Designing a minibinder against a Cellulosimicrobium fibronectin type III domain-containing protein

The surface this binder covers is a stretch of beta strands and neighbouring loops on a fibronectin type III domain-containing protein from Cellulosimicrobium. It is rich in threonine, with some hydrophobic and charged side chains mixed in.

Target sequence: QLKVLGKPEAPATPQVLEVRSKTVVLTWDPPNNNGADITGYTVRSQNGYEKACGTTTCTLDGLTNNVEYTFTVYATNAVGDGPASPASAVARPDEKPDPPAAPTLEFGDTSLT

The 90-residue starting binder: LNVKRIIEMMKKMNNYQFYRRMKKLLKPYVKRKRRENGEEGEESDDEAITRVIENFTEMRDEMERQKKKGEKGFSEKELERKLREIIKEL

Folding the sequences together gives this model.
């Protein structure tokens, strides 16, 4: 039987890694390429933002602070563009977002025993 | 900074796990180097860390493409050297 090349599969849900002023860092794992190497990814938001990404971790800049975004990603190979992933969690860039350092690792529970 | 540990993480973790673990490893190193060099801005530190992790991810993706084509990937020593070069860019 002949091998059939296809467009890439949809990536799994992309994960929000960082939210900064005007910026979100997004990551996903590579989807099944269906026989042809993936040449790139496109991230889209619900409000028309679009960015080409060359790898599976991508810094999305040029966003508007205080706007809530969800993102989808699709992969492209020589056959064409695959279907978009499910939408990410909501991310809202802000002037001073700083993720908290590991607050769930405090020893407050263990210090009482 | 232990590049052999980073290689093990690259082999075992998905991209989300890898990014979060690498950020914890790199953040104190980058803050110390940038303080010593007189660089400014926390945004610049976080951007530098993200860029380094993107380079690691691109290298891992390339290794996987080479495996699927039946090509030999990087030797472990070559991988260590490339990782050290990327870290020097911090």
């Amino acid at each position: 039987q002949l091998k059939v090349l296809g467009k890439p599969e949809a990536p799994a849900t992309p994960q929000v890694l960082e939210v900064r002023s005007k910026t979100v860092v997004l990551t996903w794992d590579p989807p099944n390429n269906n026989g042809a190497d993936i040449t790139g990814y496109t991230v889209r938001s619900q409000n028309g933002y679009e960015k080409a990404c060359g790898t599976t971790t991508c810094t999305l800049d040029g966003l508007t602070n205080n706007v809530e975004y969800t993102f989808t990603v699709y992969a492209t190979n020589a056959v064409g563009d695959g279907p978009a992933s499910p939408a990410s969690a909501v991310a809202r860039p802000d002037e001073k977002p700083d993720p908290p350092a590991a607050p769930t690792l405090e020893f407050g529970d263990t210090s009482l025993t | 900074l232990n590049v052999k540990r980073i290689i093990e993480m690259m082999k075992k973790m998905n991209n989300y796990q890898f990014y979060r673990r690498m950020k914890k490893l790199l953040k104190p190193y980058v803050k110390r180097k940038r303080r010593e060099n007189g660089e400014e801005g926390e945004e610049s530190d976080d951007e530098a860390i993200t860029r380094v992790i993107e380079n690691f991810t691109e290298m891992r993706d390339e290794m996987e493409r080479q495996k699927k084509k039946g090509e030999k990937g990087f030797s472990e020593k070559e991988l260590e050297r490339k990782l050290r070069e990327i870290i020097k860019e911090l």

Every complex described here is a computer model, and every binding outcome is a prediction drawn from those models. Each design makes substitutions in the template, meaning the best binder so far, and is compared with it.

1. The first substitutions are N15E, Y19F and K24Q, all in helix 2. The starting binder has no reliable placement on the target, so the old residues have no contacts to report. When you put these three into the binder, predicted affinity falls. The variant cannot be placed reliably either, which leaves the drop unexplained.

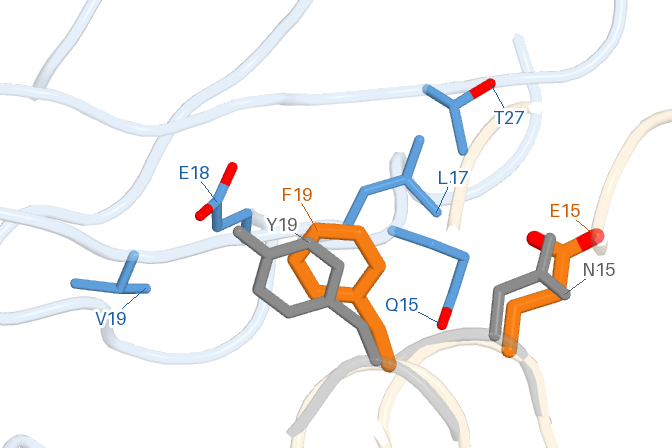
N15E and Y19F near target Gln15, Leu17, Glu18, Val19 and Thr27, with the old binder laid onto the new pose, old side chains gray, new ones orange and target residues blue. Here and below, any dashes link polar atoms that lie close in one sampled model; the text follows the consensus of the predictions, so the two can differ.

2. F56I in helix 3 is paired with E85K in helix 4, again with no known contacts for the old residues. With these two, the binder is predicted to grip the target far better, and it becomes the template. It now has a defined pose, although neither Ile56 nor Lys85 holds a contact with the target. One or both may help the helices settle into a shape that suits the surface.

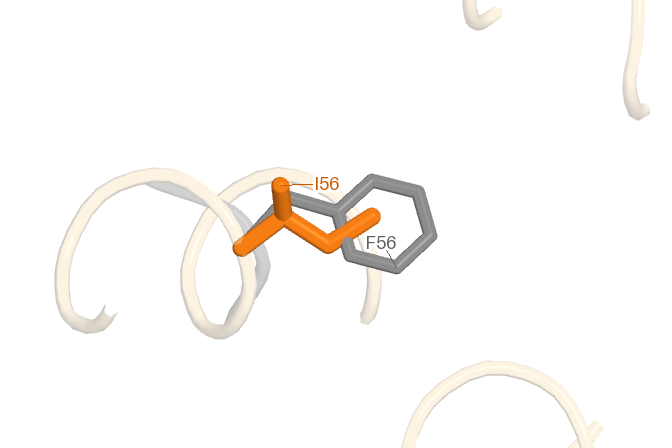
F56I, with no target residue close enough to draw.

3. V3E and R5K in helix 1 come with E76R in helix 4, all replacing residues with no lasting target contact. The change seems to hurt predicted binding badly. The new side chains also stay off the target, so the contacts do not explain the loss.

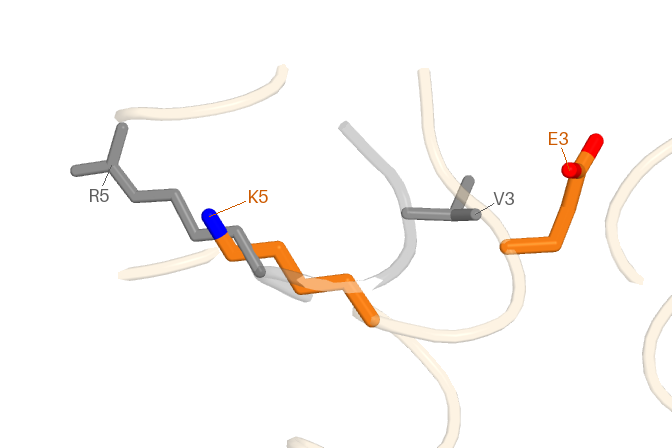
V3E and R5K, with no target residue in range.

4. Next is V3E alone, where binder Val3 lies outside the interface. When you put it in, predicted affinity holds, and the template stays as it is. Glu3 makes no steady contact either. The loss in design 3 therefore probably involves R5K, E76R or the combination.

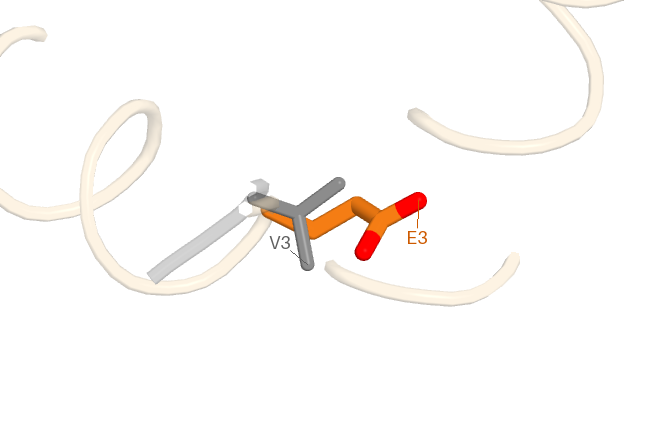
V3E, with no target residue nearby.

5. This design combines N15Y, E43Y and E47R. Binder Asn15 hydrogen bonds to the target's Trp28 backbone and to Thr56, while its own backbone bonds to target Asp29. Binder Glu43, in a loop, has no steady partner, and Glu47 grazes target Arg20. With these substitutions, the modelled grip is far worse, and no reliable pose remains. A bulky tyrosine probably cannot reproduce the asparagine's close hydrogen bonds, though arginine placed near target Arg20 could also contribute.

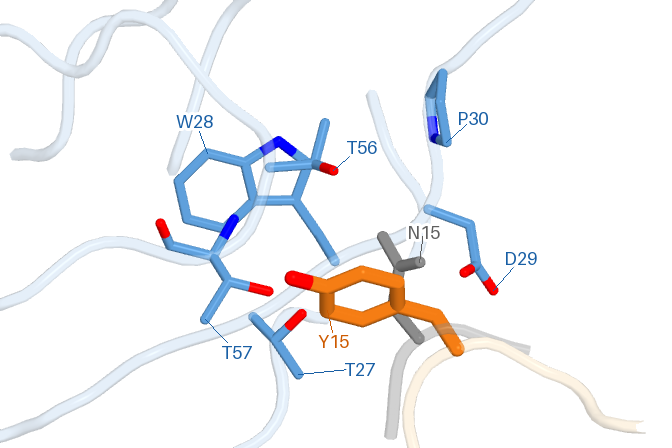
N15Y, with the variant laid onto the earlier design's pose, beside target Thr27, Trp28, Asp29, Pro30, Thr56 and Thr57.

6. E54D, T57I and E58K all lie in helix 3. Binder Glu54 rests against target Thr55 and Thr57 and hydrogen bonds to both the backbone and side chain of Thr59. The binder's own Thr57 brushes target Thr55, Thr56 and Thr57, and its Glu58 just reaches target Thr55. The change seems to hurt severely in the prediction, leaving the pose uncertain. The shorter aspartate may fall short of target Thr59, but this design cannot separate the three effects.

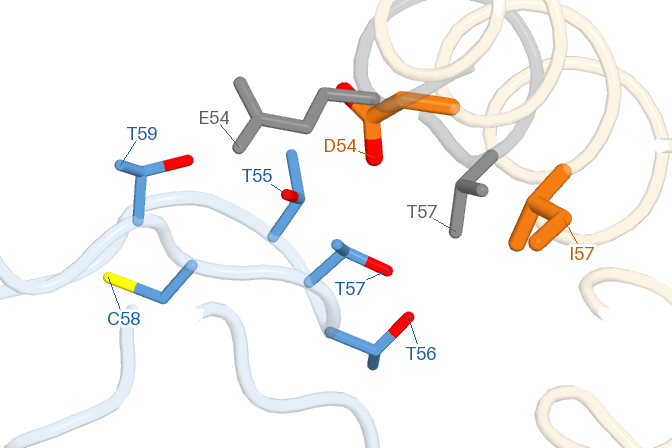
E54D and T57I beside target Thr55, Thr56, Thr57, Cys58 and Thr59.

7. R21E reverses a charge in helix 2, where binder Arg21 has no regular contact with the target. When you put it in, predicted affinity rises, and R21E joins the template. Glu21 gains no target partner. It may ease repulsion within a helix crowded with lysine and arginine.

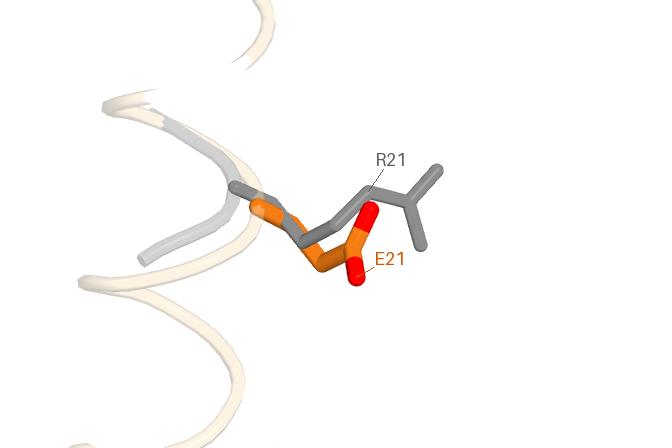
R21E, too far from the target for any of its residues to appear.

8. R5K is now tried alone, replacing binder Arg5, which sits off the interface. With it, the binder is expected to grip about the same, so it is not kept. Lys5 preserves the charge and also stays off the target. Suspicion for design 3 shifts toward E76R or the combination, although the template has changed since then.

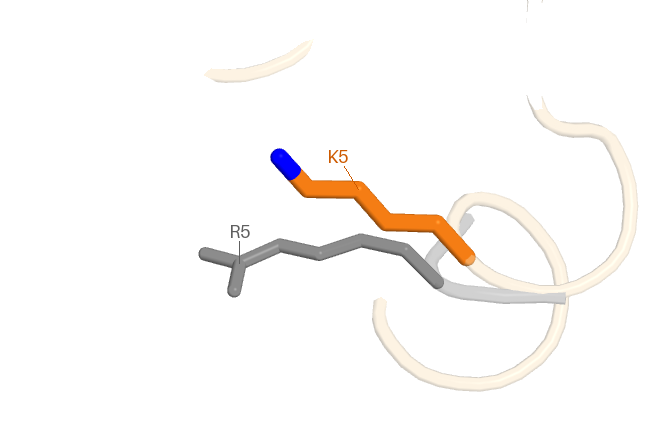
R5K, with no target residue within drawing distance.

9. E64L in helix 3 comes with K77E in helix 4. Binder Glu64 lightly touches target Pro30, and binder Lys77 has no steady contact. The change seems to do nothing to predicted binding, and the template stands. Neither new residue engages the target, suggesting that the light touch on Pro30 is dispensable.

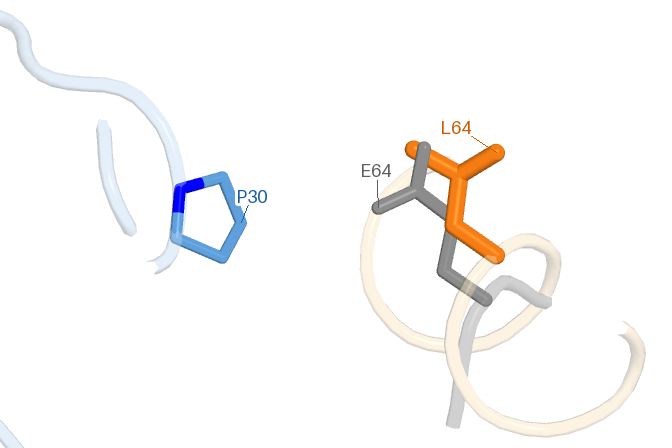
E64L beside target Pro30.

10. N14Y and N15E alter neighbours where a loop enters helix 2. Binder Asn14 grazes target Asp29, while Asn15 makes its hydrogen bonds to target Trp28, Asp29 and Thr56. When you put both in, predicted affinity falls steeply, and the binder loses its defined placement. Glutamate is longer than asparagine, cannot donate the amide's hydrogen bonds and would bring negative charge near target Asp29. That reading fits design 5, though Tyr14 may share the blame.

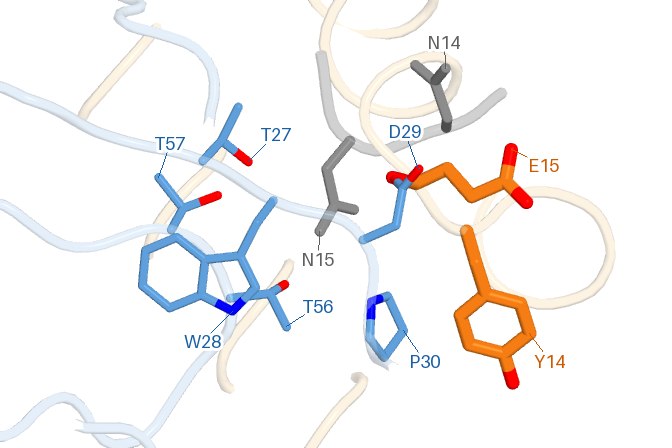
N15E and N14Y near target Thr27, Trp28, Asp29, Pro30, Thr56 and Thr57.

11. N55K and R60K in helix 3 are combined with K77E, and none of the old residues steadily contacts the target. With these three, the binder is predicted to grip better, and all enter the template. The new side chains stay off the target, but contacts shift elsewhere. Binder Tyr19 now leans on target Thr57, and binder Asp61 on target Pro30. Meanwhile binder Glu58 eases off target Thr55, and Asp61 loses a hydrogen bond to the target's Thr56 backbone. The helices may be seated a little differently, with no single substitution clearly responsible.

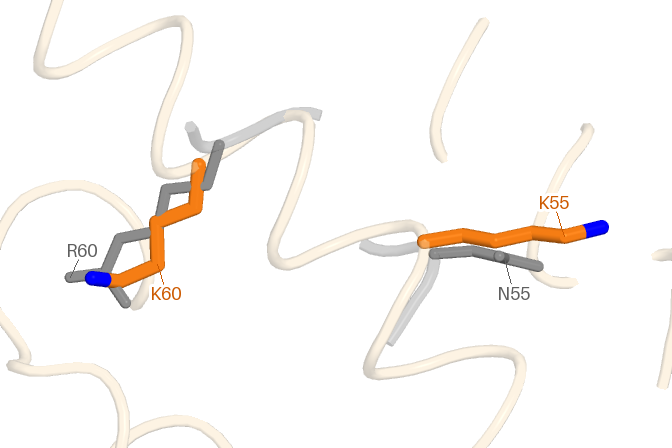
N55K and R60K, with no target residue close enough to show.

12. E58I replaces the binder glutamate that just reaches target Thr55. The change seems to make no real difference to computed affinity and is not carried forward. Ile58 does sit more snugly against Thr55, but that contact apparently adds little.

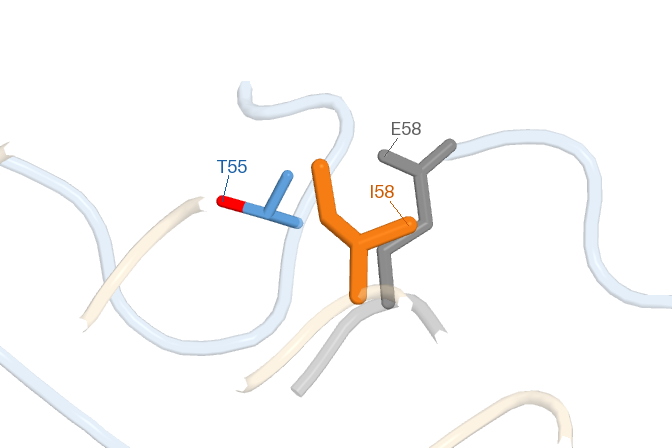
E58I beside target Thr55.

13. E47Q removes the charge from binder Glu47, which grazes target Arg20. When you put it in, predicted affinity holds, and the template is unchanged. Gln47 touches the arginine just as lightly, so charge attraction here probably contributes little.

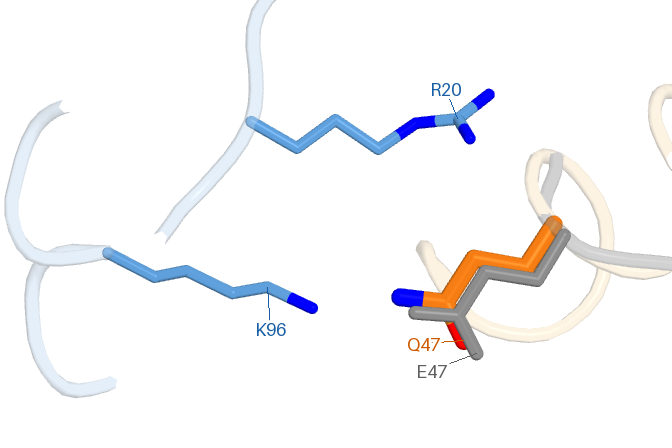
E47Q with target Arg20 and Lys96.

14. N14V, T50N and E54D come together. Binder Asn14 brushes target Asp29, and binder Thr50 hydrogen bonds to target Arg20 while resting on Val25. Binder Glu54 lies against target Thr57 and bonds to Thr59. With these substitutions, the modelled grip is far worse, and no dependable pose emerges. Asparagine lacks threonine's methyl group and aspartate lacks glutamate's reach, so helix 3 may lose neighbouring footholds at once.

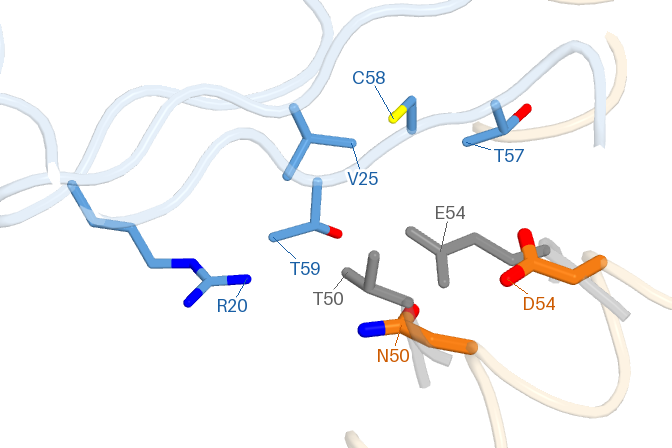
E54D and T50N near target Arg20, Val25, Thr57, Cys58 and Thr59.

15. E54D by itself shortens the binder side chain that meets target Thr57 and Thr59. The change seems to hurt predicted binding greatly. Asp54 still rests on target Thr57, but the hydrogen bonds to Thr59 are gone. Among other shifts, binder Tyr19 stops packing against target Glu18 and binder Thr50 leaves Val25, and new packing on target Trp28 and Thr55 does not compensate. Since the charge is unchanged, length is the likely requirement, and this substitution could account for much of the loss in designs 6 and 14.

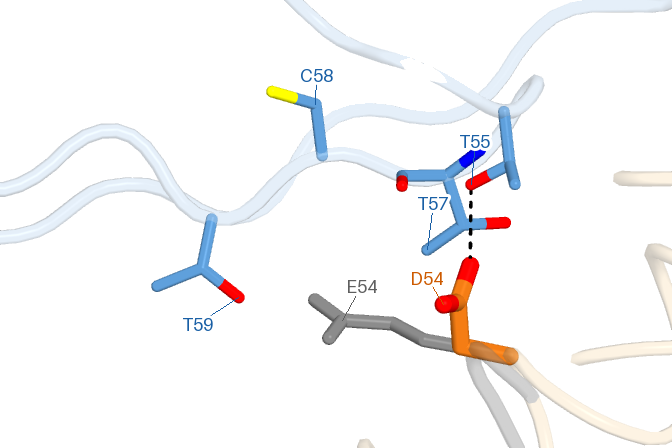
E54D beside target Thr55, Thr57, Cys58 and Thr59.

16. T57F replaces binder Thr57, which sits against the target's Thr57. When you put it in, predicted affinity falls sharply. Phe57 keeps that contact, but binder Tyr19 loses its own with target Thr57, and binder Asp61 loses both its packing against target Pro30 and its hydrogen bond to Thr56. The large ring probably acts as a wedge that holds its neighbours off the surface.

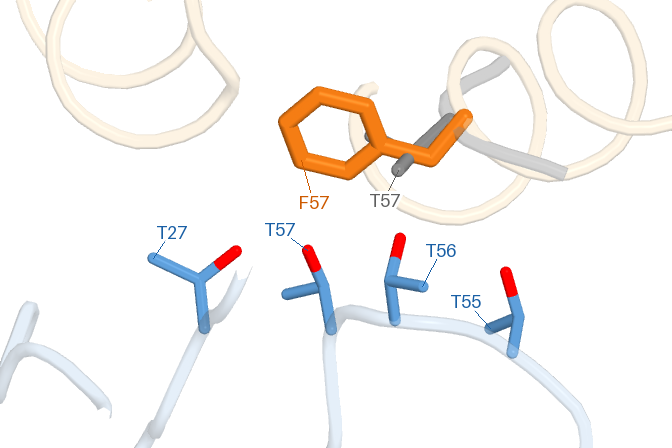
T57F among target Thr27, Thr55, Thr56 and Thr57.

17. E47I puts a hydrophobic side chain where binder Glu47 skims target Arg20. With it, the binder is expected to grip about the same, and the template keeps its glutamate. Ile47 lies more fully against the arginine without evident benefit. Together with E47Q, this suggests a tolerant position.

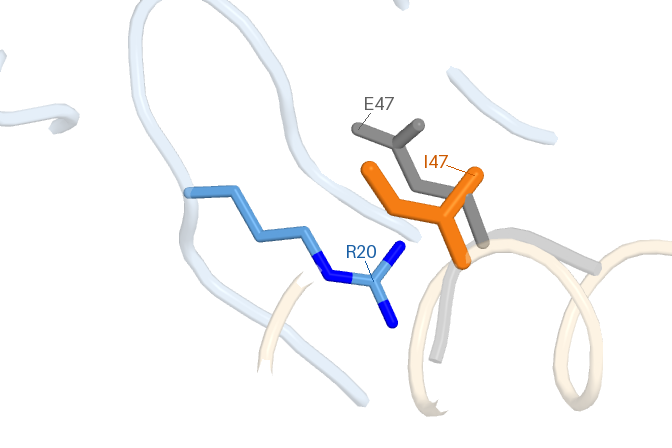
E47I beside target Arg20.

18. R5K is combined with Y19F and K31E in helix 2. Binder Tyr19 lies across target Leu17, Glu18 and Thr57 and hydrogen bonds to Glu18, while binder Arg5 and Lys31 have no steady partners. The change seems to hurt badly in the prediction. Phe19 keeps the packing and adds target Val25, but has no hydroxyl to bond with Glu18. Lys5 and Glu31 stay off the target. Since R5K alone is neutral in design 8, the missing hydroxyl is a plausible cause, although K31E cannot be excluded.

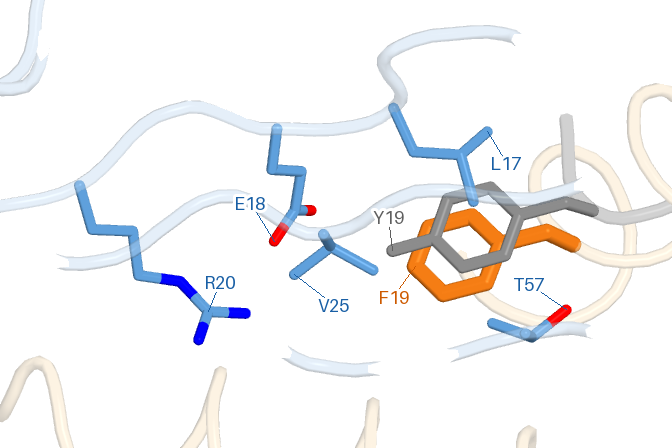
Y19F with target Leu17, Glu18, Arg20, Val25 and Thr57.

The best binder overall is design 11, which carries R21E, N55K, F56I, R60K, K77E and E85K. It is predicted to bind far better than the starting binder, and its interface is modelled with confidence.

Its sequence: LNVKRIIEMMKKMNNYQFYREMKKLLKPYVKRKRRENGEEGEESDDEAITRVIEKITEMKDEMERQKKKGEKGFSEEELERKLRKIIKEL

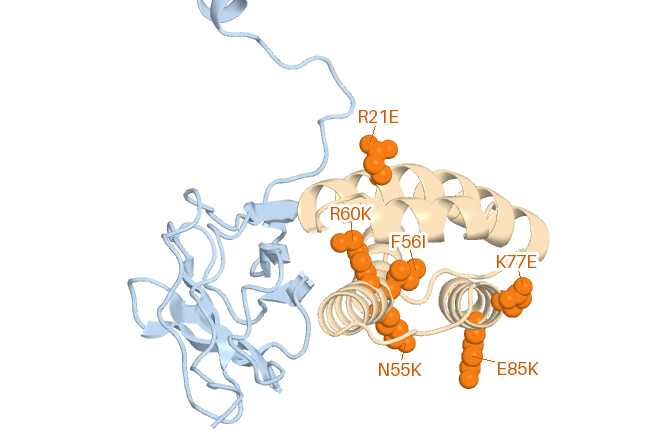
The whole final complex, with the target pale blue, the binder pale orange and side chains that differ from the start as orange spheres.

For this target, the predictions favor a largely polar interface carried by helices 2 and 3. The clearest preferences, each tested by a lone substitution, are at binder positions 54 and 57. Position 54 favors glutamate, long enough to hydrogen bond with target Thr59, and position 57 favors a small side chain such as threonine over an aromatic ring.

Combined substitutions give weaker support to three other binder residues. Asn15 offers a compact amide beside target Trp28, Asp29 and Thr56. Tyr19 supplies a ring for target Leu17 and a hydroxyl for Glu18, and Thr50 links target Arg20 and Val25.

The remaining contacts come from positions that are never varied. Binder Tyr16 covers target Gln15, Leu17 and Thr27, binder Asp61 meets target Pro30 and Thr56, and the backbone of binder Asp46 bonds to target Arg20. Binder Lys23 forms a salt bridge with target Glu18 despite lying near Arg20, and binder Lys69 forms one with target Asp37, against which binder Arg65 also rests.

The predictions argue against shortening position 54, crowding position 57 or, less certainly, disturbing the hydrogen bonds at 15, 19 and 50. Extra hydrophobic contact at 47 or 58 brings no computed gain. Every predicted improvement comes from residues without steady target contact, though such changes can also hurt badly, so the models favor keeping the hydrogen-bonding face intact while testing changes in the helices behind it.